# Shaping a minibinder against a Bacillota FMN reductase

The starting design is a 94-residue minibinder of strands and helices, with no settled position on its target, an FMN reductase (NADPH) from Bacillota. All structures and binding changes described here come from computation, not from the bench.

Target sequence: MNNTTDLLLSRASCRKFSDTPITNEDMNAIIQCAKQAPSAGNMQMYTILNITDKELKERLSVTCDNQPFIKDASHILIFCNDMSKWDRAFTLFGAKQEGDKSIDEADFILSMQDAIIAAQNAVIAAQSMGIGTCYIGDIMENLEIHQELLHLPKYVFPCCMLVLGYFPDAPIIPPHNRYTNKYIVCENTYKELTDEEIGEMFSIGTHEETVSWMKRFYDRKINSDFFKEMGRSLNKAISEWKK

Starting binder: GKKKEYLLIIFVRPLKKSDKSKKEYLEELAEIVKEAAEKFGFDVDYEIGPNSIRVRVEVEDDEELKKFLEELAKEFKEYAKKNGVQVWVFVLKE

Computed backbone of the complex, before any changes:
Amino acid sequence: MNNTTDLLLSRASCRKFSDTPITNEDMNAIIQCAKQAPSAGNMQMYTILNITDKELKERLSVTCDNQPFIKDASHILIFCNDMSKWDRAFTLFGAKQEGDKSIDEADFILSMQDAIIAAQNAVIAAQSMGIGTCYIGDIMENLEIHQELLHLPKYVFPCCMLVLGYFPDAPIIPPHNRYTNKYIVCENTYKELTDEEIGEMFSIGTHEETVSWMKRFYDRKINSDFFKEMGRSLNKAISEWKK
Amino acid sequence: GKKKEYLLIIFVRPLKKSDKSKKEYLEELAEIVKEAAEKFGFDVDYEIGPNSIRVRVEVEDDEELKKFLEELAKEFKEYAKKNGVQVWVFVLKE
């Protein structure tokens, strides 16, 4: 084990921040680390919005499910998967021909992978400098509101949002539980877990406690209006890309 | 019962210019850990690296760990304020 693996194994989300703003030097270092992430064909199919405007941060805290800690963060980075620059370049330099394949789901997903990989580099870099981060999945909801608020053109989608701030007074970050390899890692090919293995994986105390927790979790995470709205927003975004 | 093993990873970052190196800060923080461990009767095994301290702690149960971490948090908060540094700690179960 070394300092890098220790950093990766200790990664944790932070929703409470110091009032001290992140310095420009630190933010630049985080952004440079994000840009050094691998991308498909070295295309860097993303654009990073560095949000410093106080009013915009406040509006994002409202549009992202009324979460006040978002506006309290020193900085917000929004990683947008972005085919707009490459698409324009392919036209400008005459590479596109009539009848060629249009931008579709493959471009949307592959560019999203580029954006998320860059964001995770930013997270690790930030944590190494005493800067806490939290992903905000709600950025993918309320598509039309976020498109207008962020002035997003066609082929640009805000797939990943990070809030960033220095850790508060000397925090001690507790252990994180992860599912054991038995349930998450397969050798060579996919192996379906048995019902018994599923029961073991998700048990939290007594059977009755597990049943109660599972219903509340399902209703909050999957069977919720927020998750339905995210589905609508993604379908709409992909549909707009394909036109 | 069987003792539980944890790994603490302690980081420091100076917030202002200082005559102390990062290594010197880490050495002082390691001494704080050692003194706290003595108060709780724990043996600790630690290693000071260029950017962090790794501390292996064996405790009887999670309540002992919690009390130890509370003592460390108090000491690190005072150290951070006195020295103008940022300190943070990650806890991993071995």

## 1. R13Q, A73V and V87T

These replacements fall in the binder's first strand, second helix and fourth strand, respectively, and none of the old residues has an identifiable partner. The variant is predicted to be a worse binder than the starting design. It also lacks a reliable placement, so contacts cannot explain the loss.

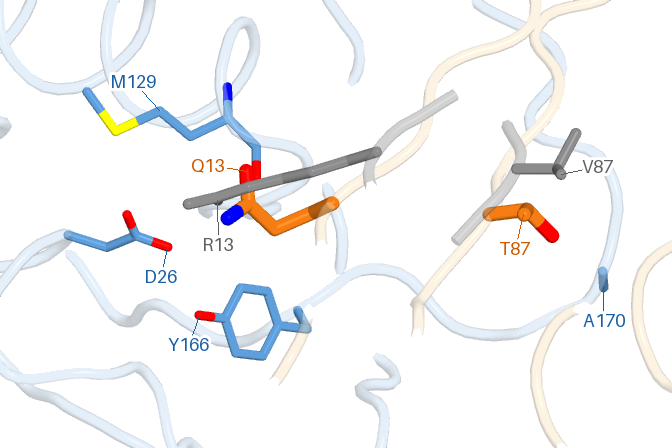
R13Q and V87T, with old side chains in gray, new ones in orange, and target residues D26, M129, Y166 and A170 in blue. Dashes in these pictures mark polar contacts in a single prediction; some don't hold up in repeat predictions, and the text doesn't count them.

## 2. I9K, R13V and R54K

The first strand gains a positive charge at position 9 and loses one at 13, while R54 in the third strand becomes lysine. None has defined contacts beforehand. Together, the replacements hurt modelled binding. The binder still does not settle, and their individual effects cannot be separated.

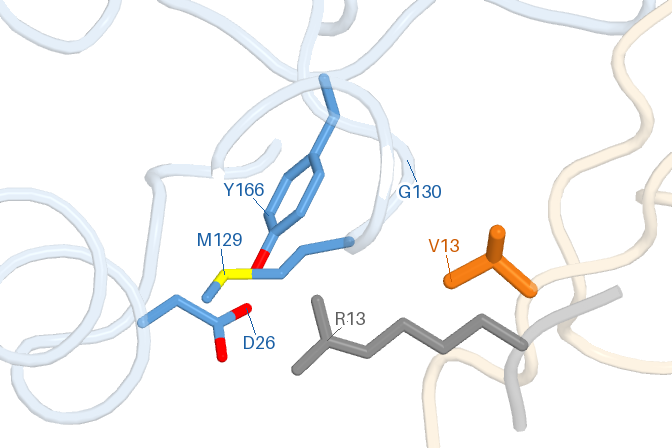
R13V with target residues D26, M129, G130 and Y166.

## 3. K77R

K77, on the binder's second helix and without a clear partner, becomes arginine, keeping its charge. Predicted affinity is about the same. R77 rests against target D169 and A170, plausibly suiting the acidic aspartate, but the contact brings no clear gain and the replacement is not kept.

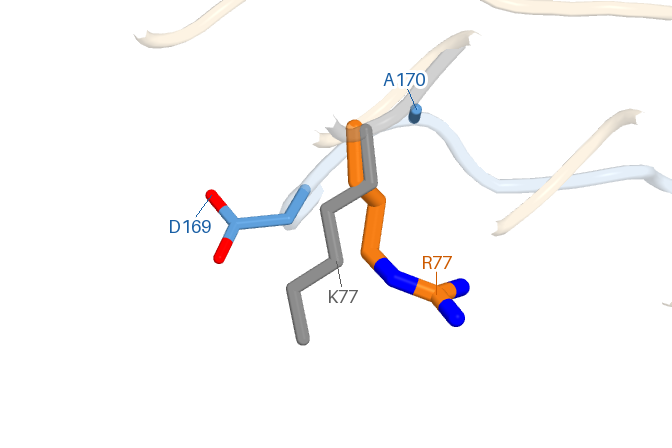
K77R with target residues D169 and A170.

## 4. P50V

A binder loop proline with no assigned contacts becomes valine, freeing the backbone from the ring's constraint. This variant is expected to bind about as well as the starting design. Its placement remains uncertain, and proline stays.

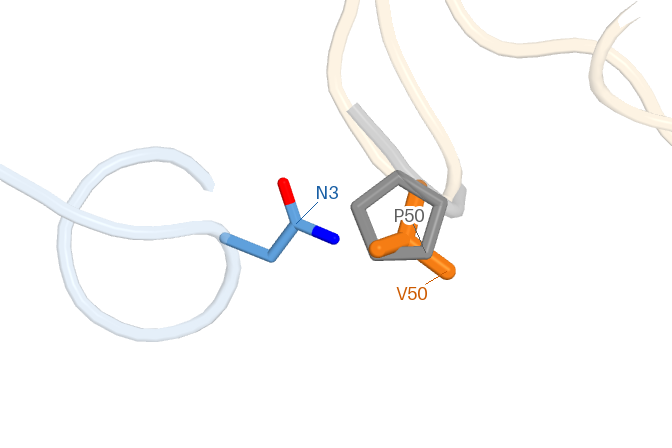
P50V with target residue N3.

## 5. R54L

Here the binder's R54, still without a defined partner, trades its charge for a hydrophobic side chain. The replacement hurts predicted binding. Arginine's charge or reach may be useful, although there is no dependable complex to show how.

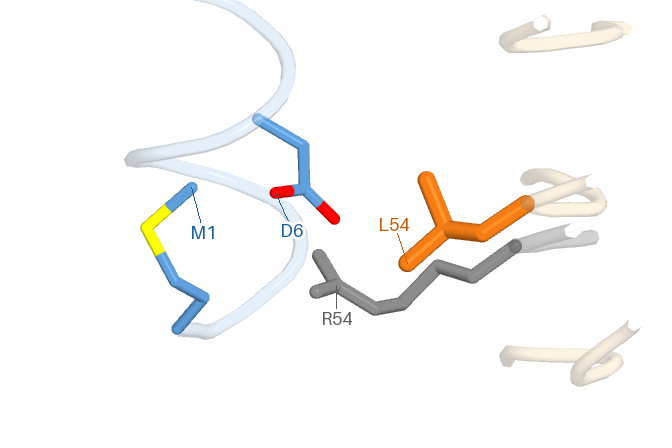
R54L with target residues M1 and D6.

## 6. A73Y, F90Y and L92E

The second helix receives a bulky ring, and the fourth strand gains a hydroxyl and a negative charge, all at positions with unresolved contacts. Computed affinity falls below that of the starting design. A more polar strand could be harder to bury, but with three changes and no settled placement, that is conjecture.

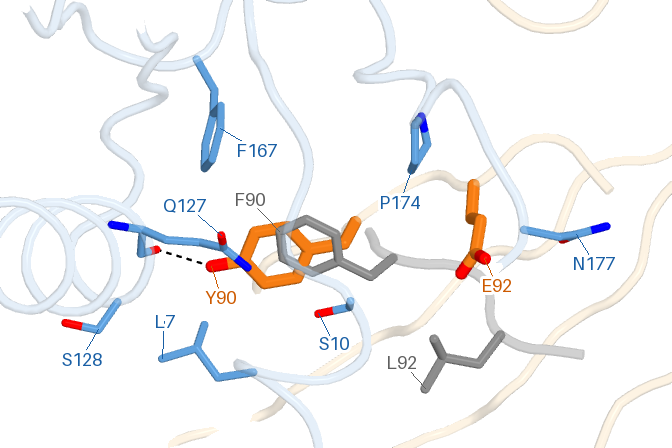
F90Y and L92E with target residues including L7, S10, Q127 and P174.

## 7. R13A

The binder's R13, whose contacts are undetermined, is cut back to a methyl group. The variant is a worse predicted binder than the starting design. No trustworthy interface emerges, but this isolated change suggests that the arginine contributes something. The starting sequence remains the working design.

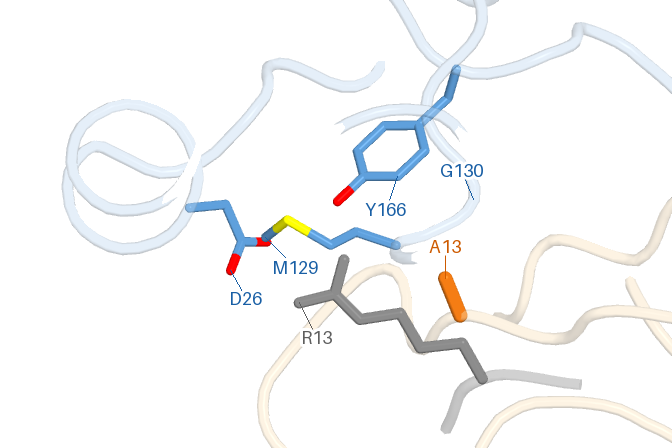
R13A with target residues D26, M129, G130 and Y166.

## 8. F11R, A73H and K77I

Arginine replaces an aromatic residue on the first strand, while histidine and isoleucine enter the second helix. None of the outgoing residues has an established contact. The combination greatly helps modelled binding and becomes the working design.

The binder now has a definite seat. R11 hydrogen-bonds to target N3. H73 hydrogen-bonds to the backbone of target D169 and A170 and lies against I172, while I77 leans on target D169. The fourth strand pairs with the same target loop, with binder V89 making backbone hydrogen bonds to P171 and I173.

Histidine seems well suited here, offering polar nitrogens to exposed backbone and a flat ring to a hydrophobic side chain. Still, the gain belongs to the three replacements together.

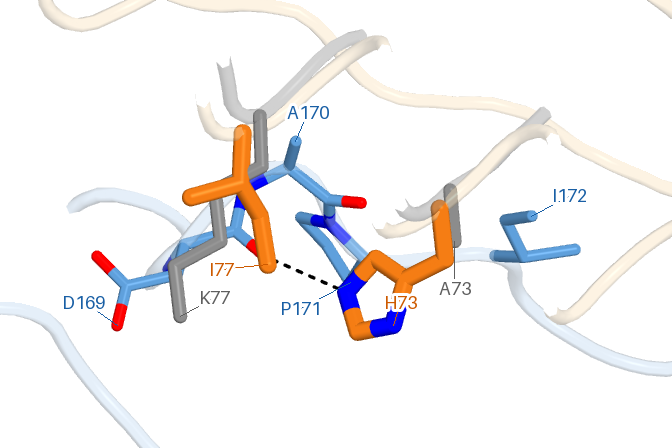
A73H and K77I with target residues D169, A170, P171 and I172.

## 9. L92I

L92, on the fourth strand, packs against L9 and S10 of a target helix. Isoleucine keeps its size but moves the branch closer to the backbone. Predicted affinity diminishes, so leucine stays. I92 touches the same residues, leaving the loss unexplained, though a subtler mismatch in shape is possible.

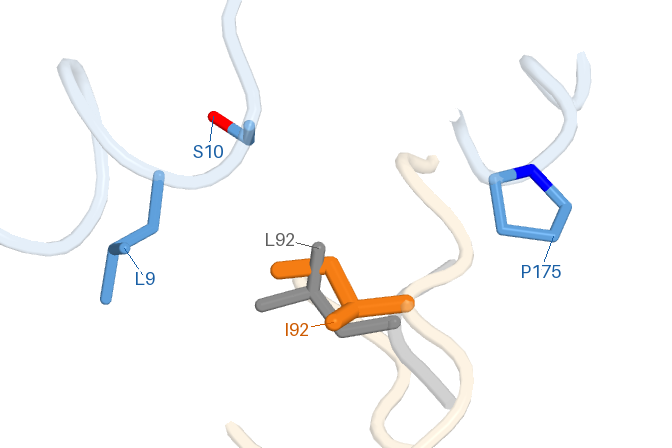
L92I with target residues L9, S10 and P175.

## 10. V89A

Binder V89 touches target I172 while its backbone pairs with P171 and I173. Alanine trims away its two methyl groups. The variant is predicted to bind better than the working design and is carried forward.

A89 keeps those contacts. In addition, binder F76 now meets target I172, and binder Q86 packs against target G130. The smaller side chain probably lets the helix and strand close more snugly around the target loop.

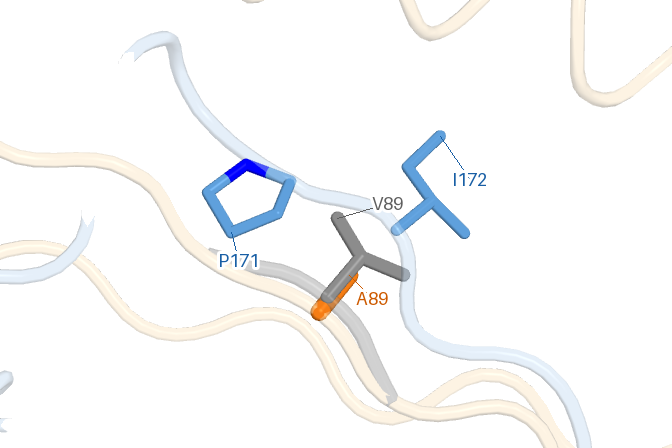
V89A with target residues P171 and I172.

## 11. A89I

The same position, beside target I172 and paired with P171 and I173, now takes a side chain larger than the original valine. This hurts computed binding severely, and alanine is retained.

I89 preserves the local contacts, and new ones even form between binder R13 and target Y166, and between the backbones of binder V87 and target A170. However, H73 loses its hydrogen bond to target D169, and F76 leaves target I172. Bulk here may wedge the helix away, which fits the predicted order of alanine, then valine, then isoleucine.

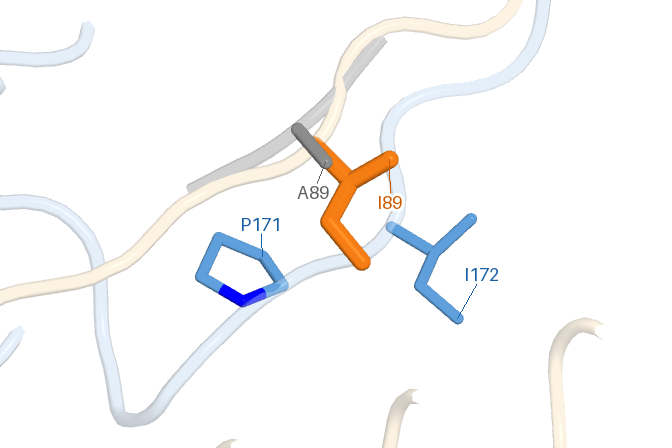
A89I with target residues P171 and I172.

## 12. R11F, R13F and V87R

In the working design, R11 hydrogen-bonds to target N3. R13 forms a salt bridge with target D26 and lies along M129, bonding to its backbone. V87 only grazes target A170 and P171. With both arginines made aromatic and the valine made arginine, predicted affinity drops sharply, and the variant is set aside.

The binder no longer has a reliable seat. Phenylalanine cannot supply the arginines' polar interactions, which is a likely cause, but the long, charged residue at 87 may also contribute.

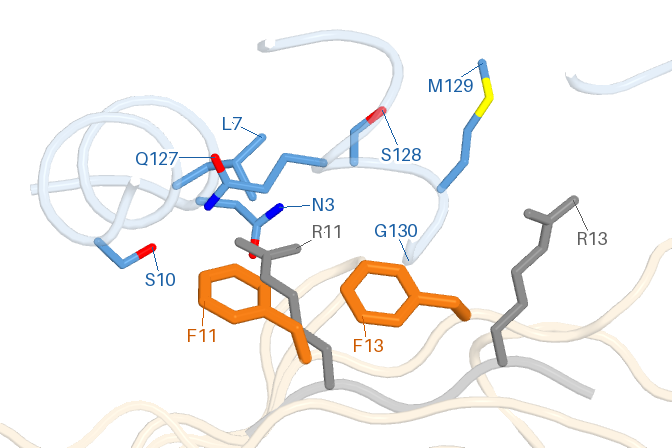
R11F and R13F with target residues including N3, L7, S128 and M129.

## 13. Q86L

Q86, on the fourth strand, sits against target G130 and hydrogen-bonds to its backbone. Leucine is similar in size but has no polar group. The variant is a better predicted binder and becomes the working design.

L86 packs against both G130 and Y166 of the target, and binder W88 gains a hydrogen bond to the backbone of target Q127. Hydrophobic contact with the tyrosine, together with that new bond, apparently outweighs the bond given up.

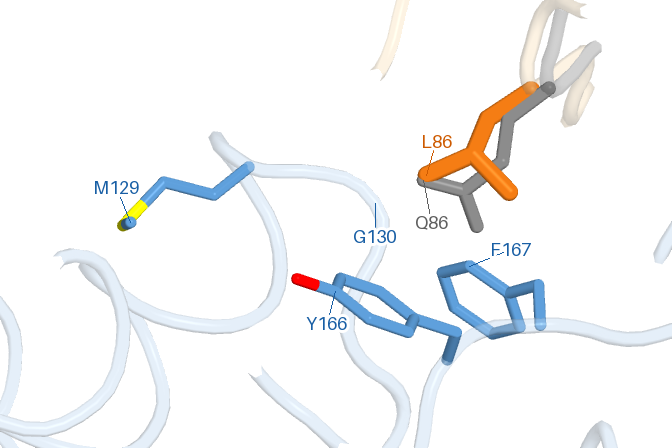
Q86L with target residues M129, G130, Y166 and F167.

## 14. F76E, I77H and V91R

On the second helix, F76 rests on target I172 and I77 brushes D169 and A170. On the fourth strand, V91 pairs with the backbone of target I173 and touches P174 and P175. Making all three polar or charged hurts modelled binding, so the working design stands.

E76 makes only glancing contact with target A170 and I172, while H77 packs against D169. R91 keeps the backbone pairing and target P175 but loses P174. Reduced hydrophobic cover of the loop is a reasonable explanation, though no single replacement can be blamed.

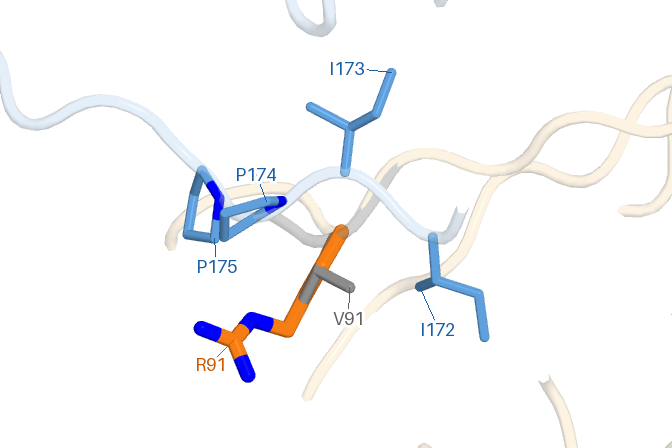
V91R with target residues I172, I173, P174 and P175.

## 15. V87Q

Binder V87, which now packs against target A170, becomes a longer, polar glutamine. Expected affinity falls far below that of the working design, and valine stays. The variant cannot be placed with confidence, so its contacts are unknown. Valine favors strand geometry and may steady this pairing segment. Threonine and arginine here also appear in losing variants, though alongside other changes.

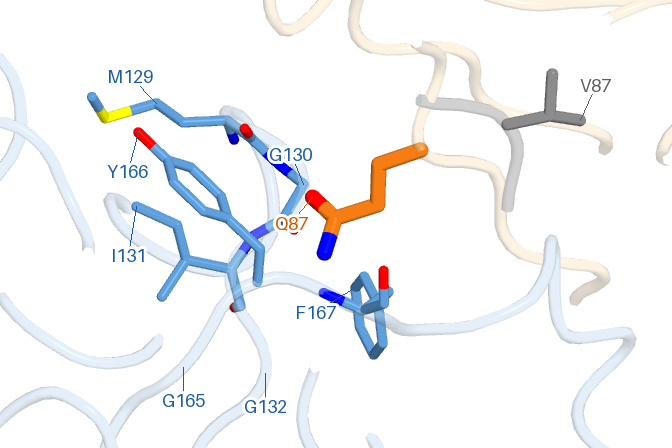
V87Q laid onto the earlier design's pose, with target residues including M129, G130, Y166 and F167.

## The resulting design

The best design is variant 13, which carries F11R, A73H, K77I, Q86L and V89A. It has a confidently modelled interface and is predicted to bind far better than the start.

Final binder: GKKKEYLLIIRVRPLKKSDKSKKEYLEELAEIVKEAAEKFGFDVDYEIGPNSIRVRVEVEDDEELKKFLEELHKEFIEYAKKNGVLVWAFVLKE

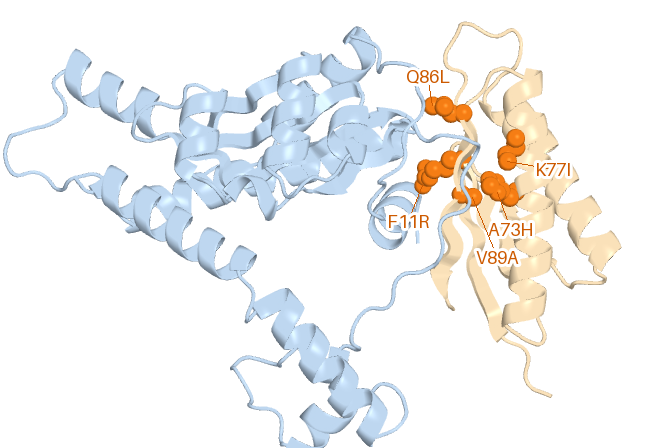
The whole final complex, with the target in pale blue, the binder in pale orange, and side chains that differ from the start as orange spheres.

## What this target wants from a binder

The predictions favor a strand that pairs with the target's proline-rich loop, P171 to P175, through the backbone of binder positions 89 and 91. Position 89 does best small, apparently leaving room for binder L72, H73 and F76 to gather around target I172. Histidine at 73 also bonds to the loop's backbone, although its benefit is seen only together with R11 and I77.

Along the rest of that strand, the models favor mostly hydrophobic side chains: leucine at 86 against target G130 and Y166, valine at 87 and 91, and leucine at 92 against target L9 and S10. The binder's aromatic W88 and F90 bridge the target's helices and its loop.

Polar contacts come from binder arginines at 11, 13 and 54, which reach target N3, D26 and D6, respectively. The last two form salt bridges, which may explain the earlier losses with R13A and R54L.

The predictions argue against removing those arginines, adding bulk at 89, or placing glutamine at 87 or isoleucine at 92. Charges at 76, 91 and 92 also look unfavorable, though that evidence comes only from combined replacements.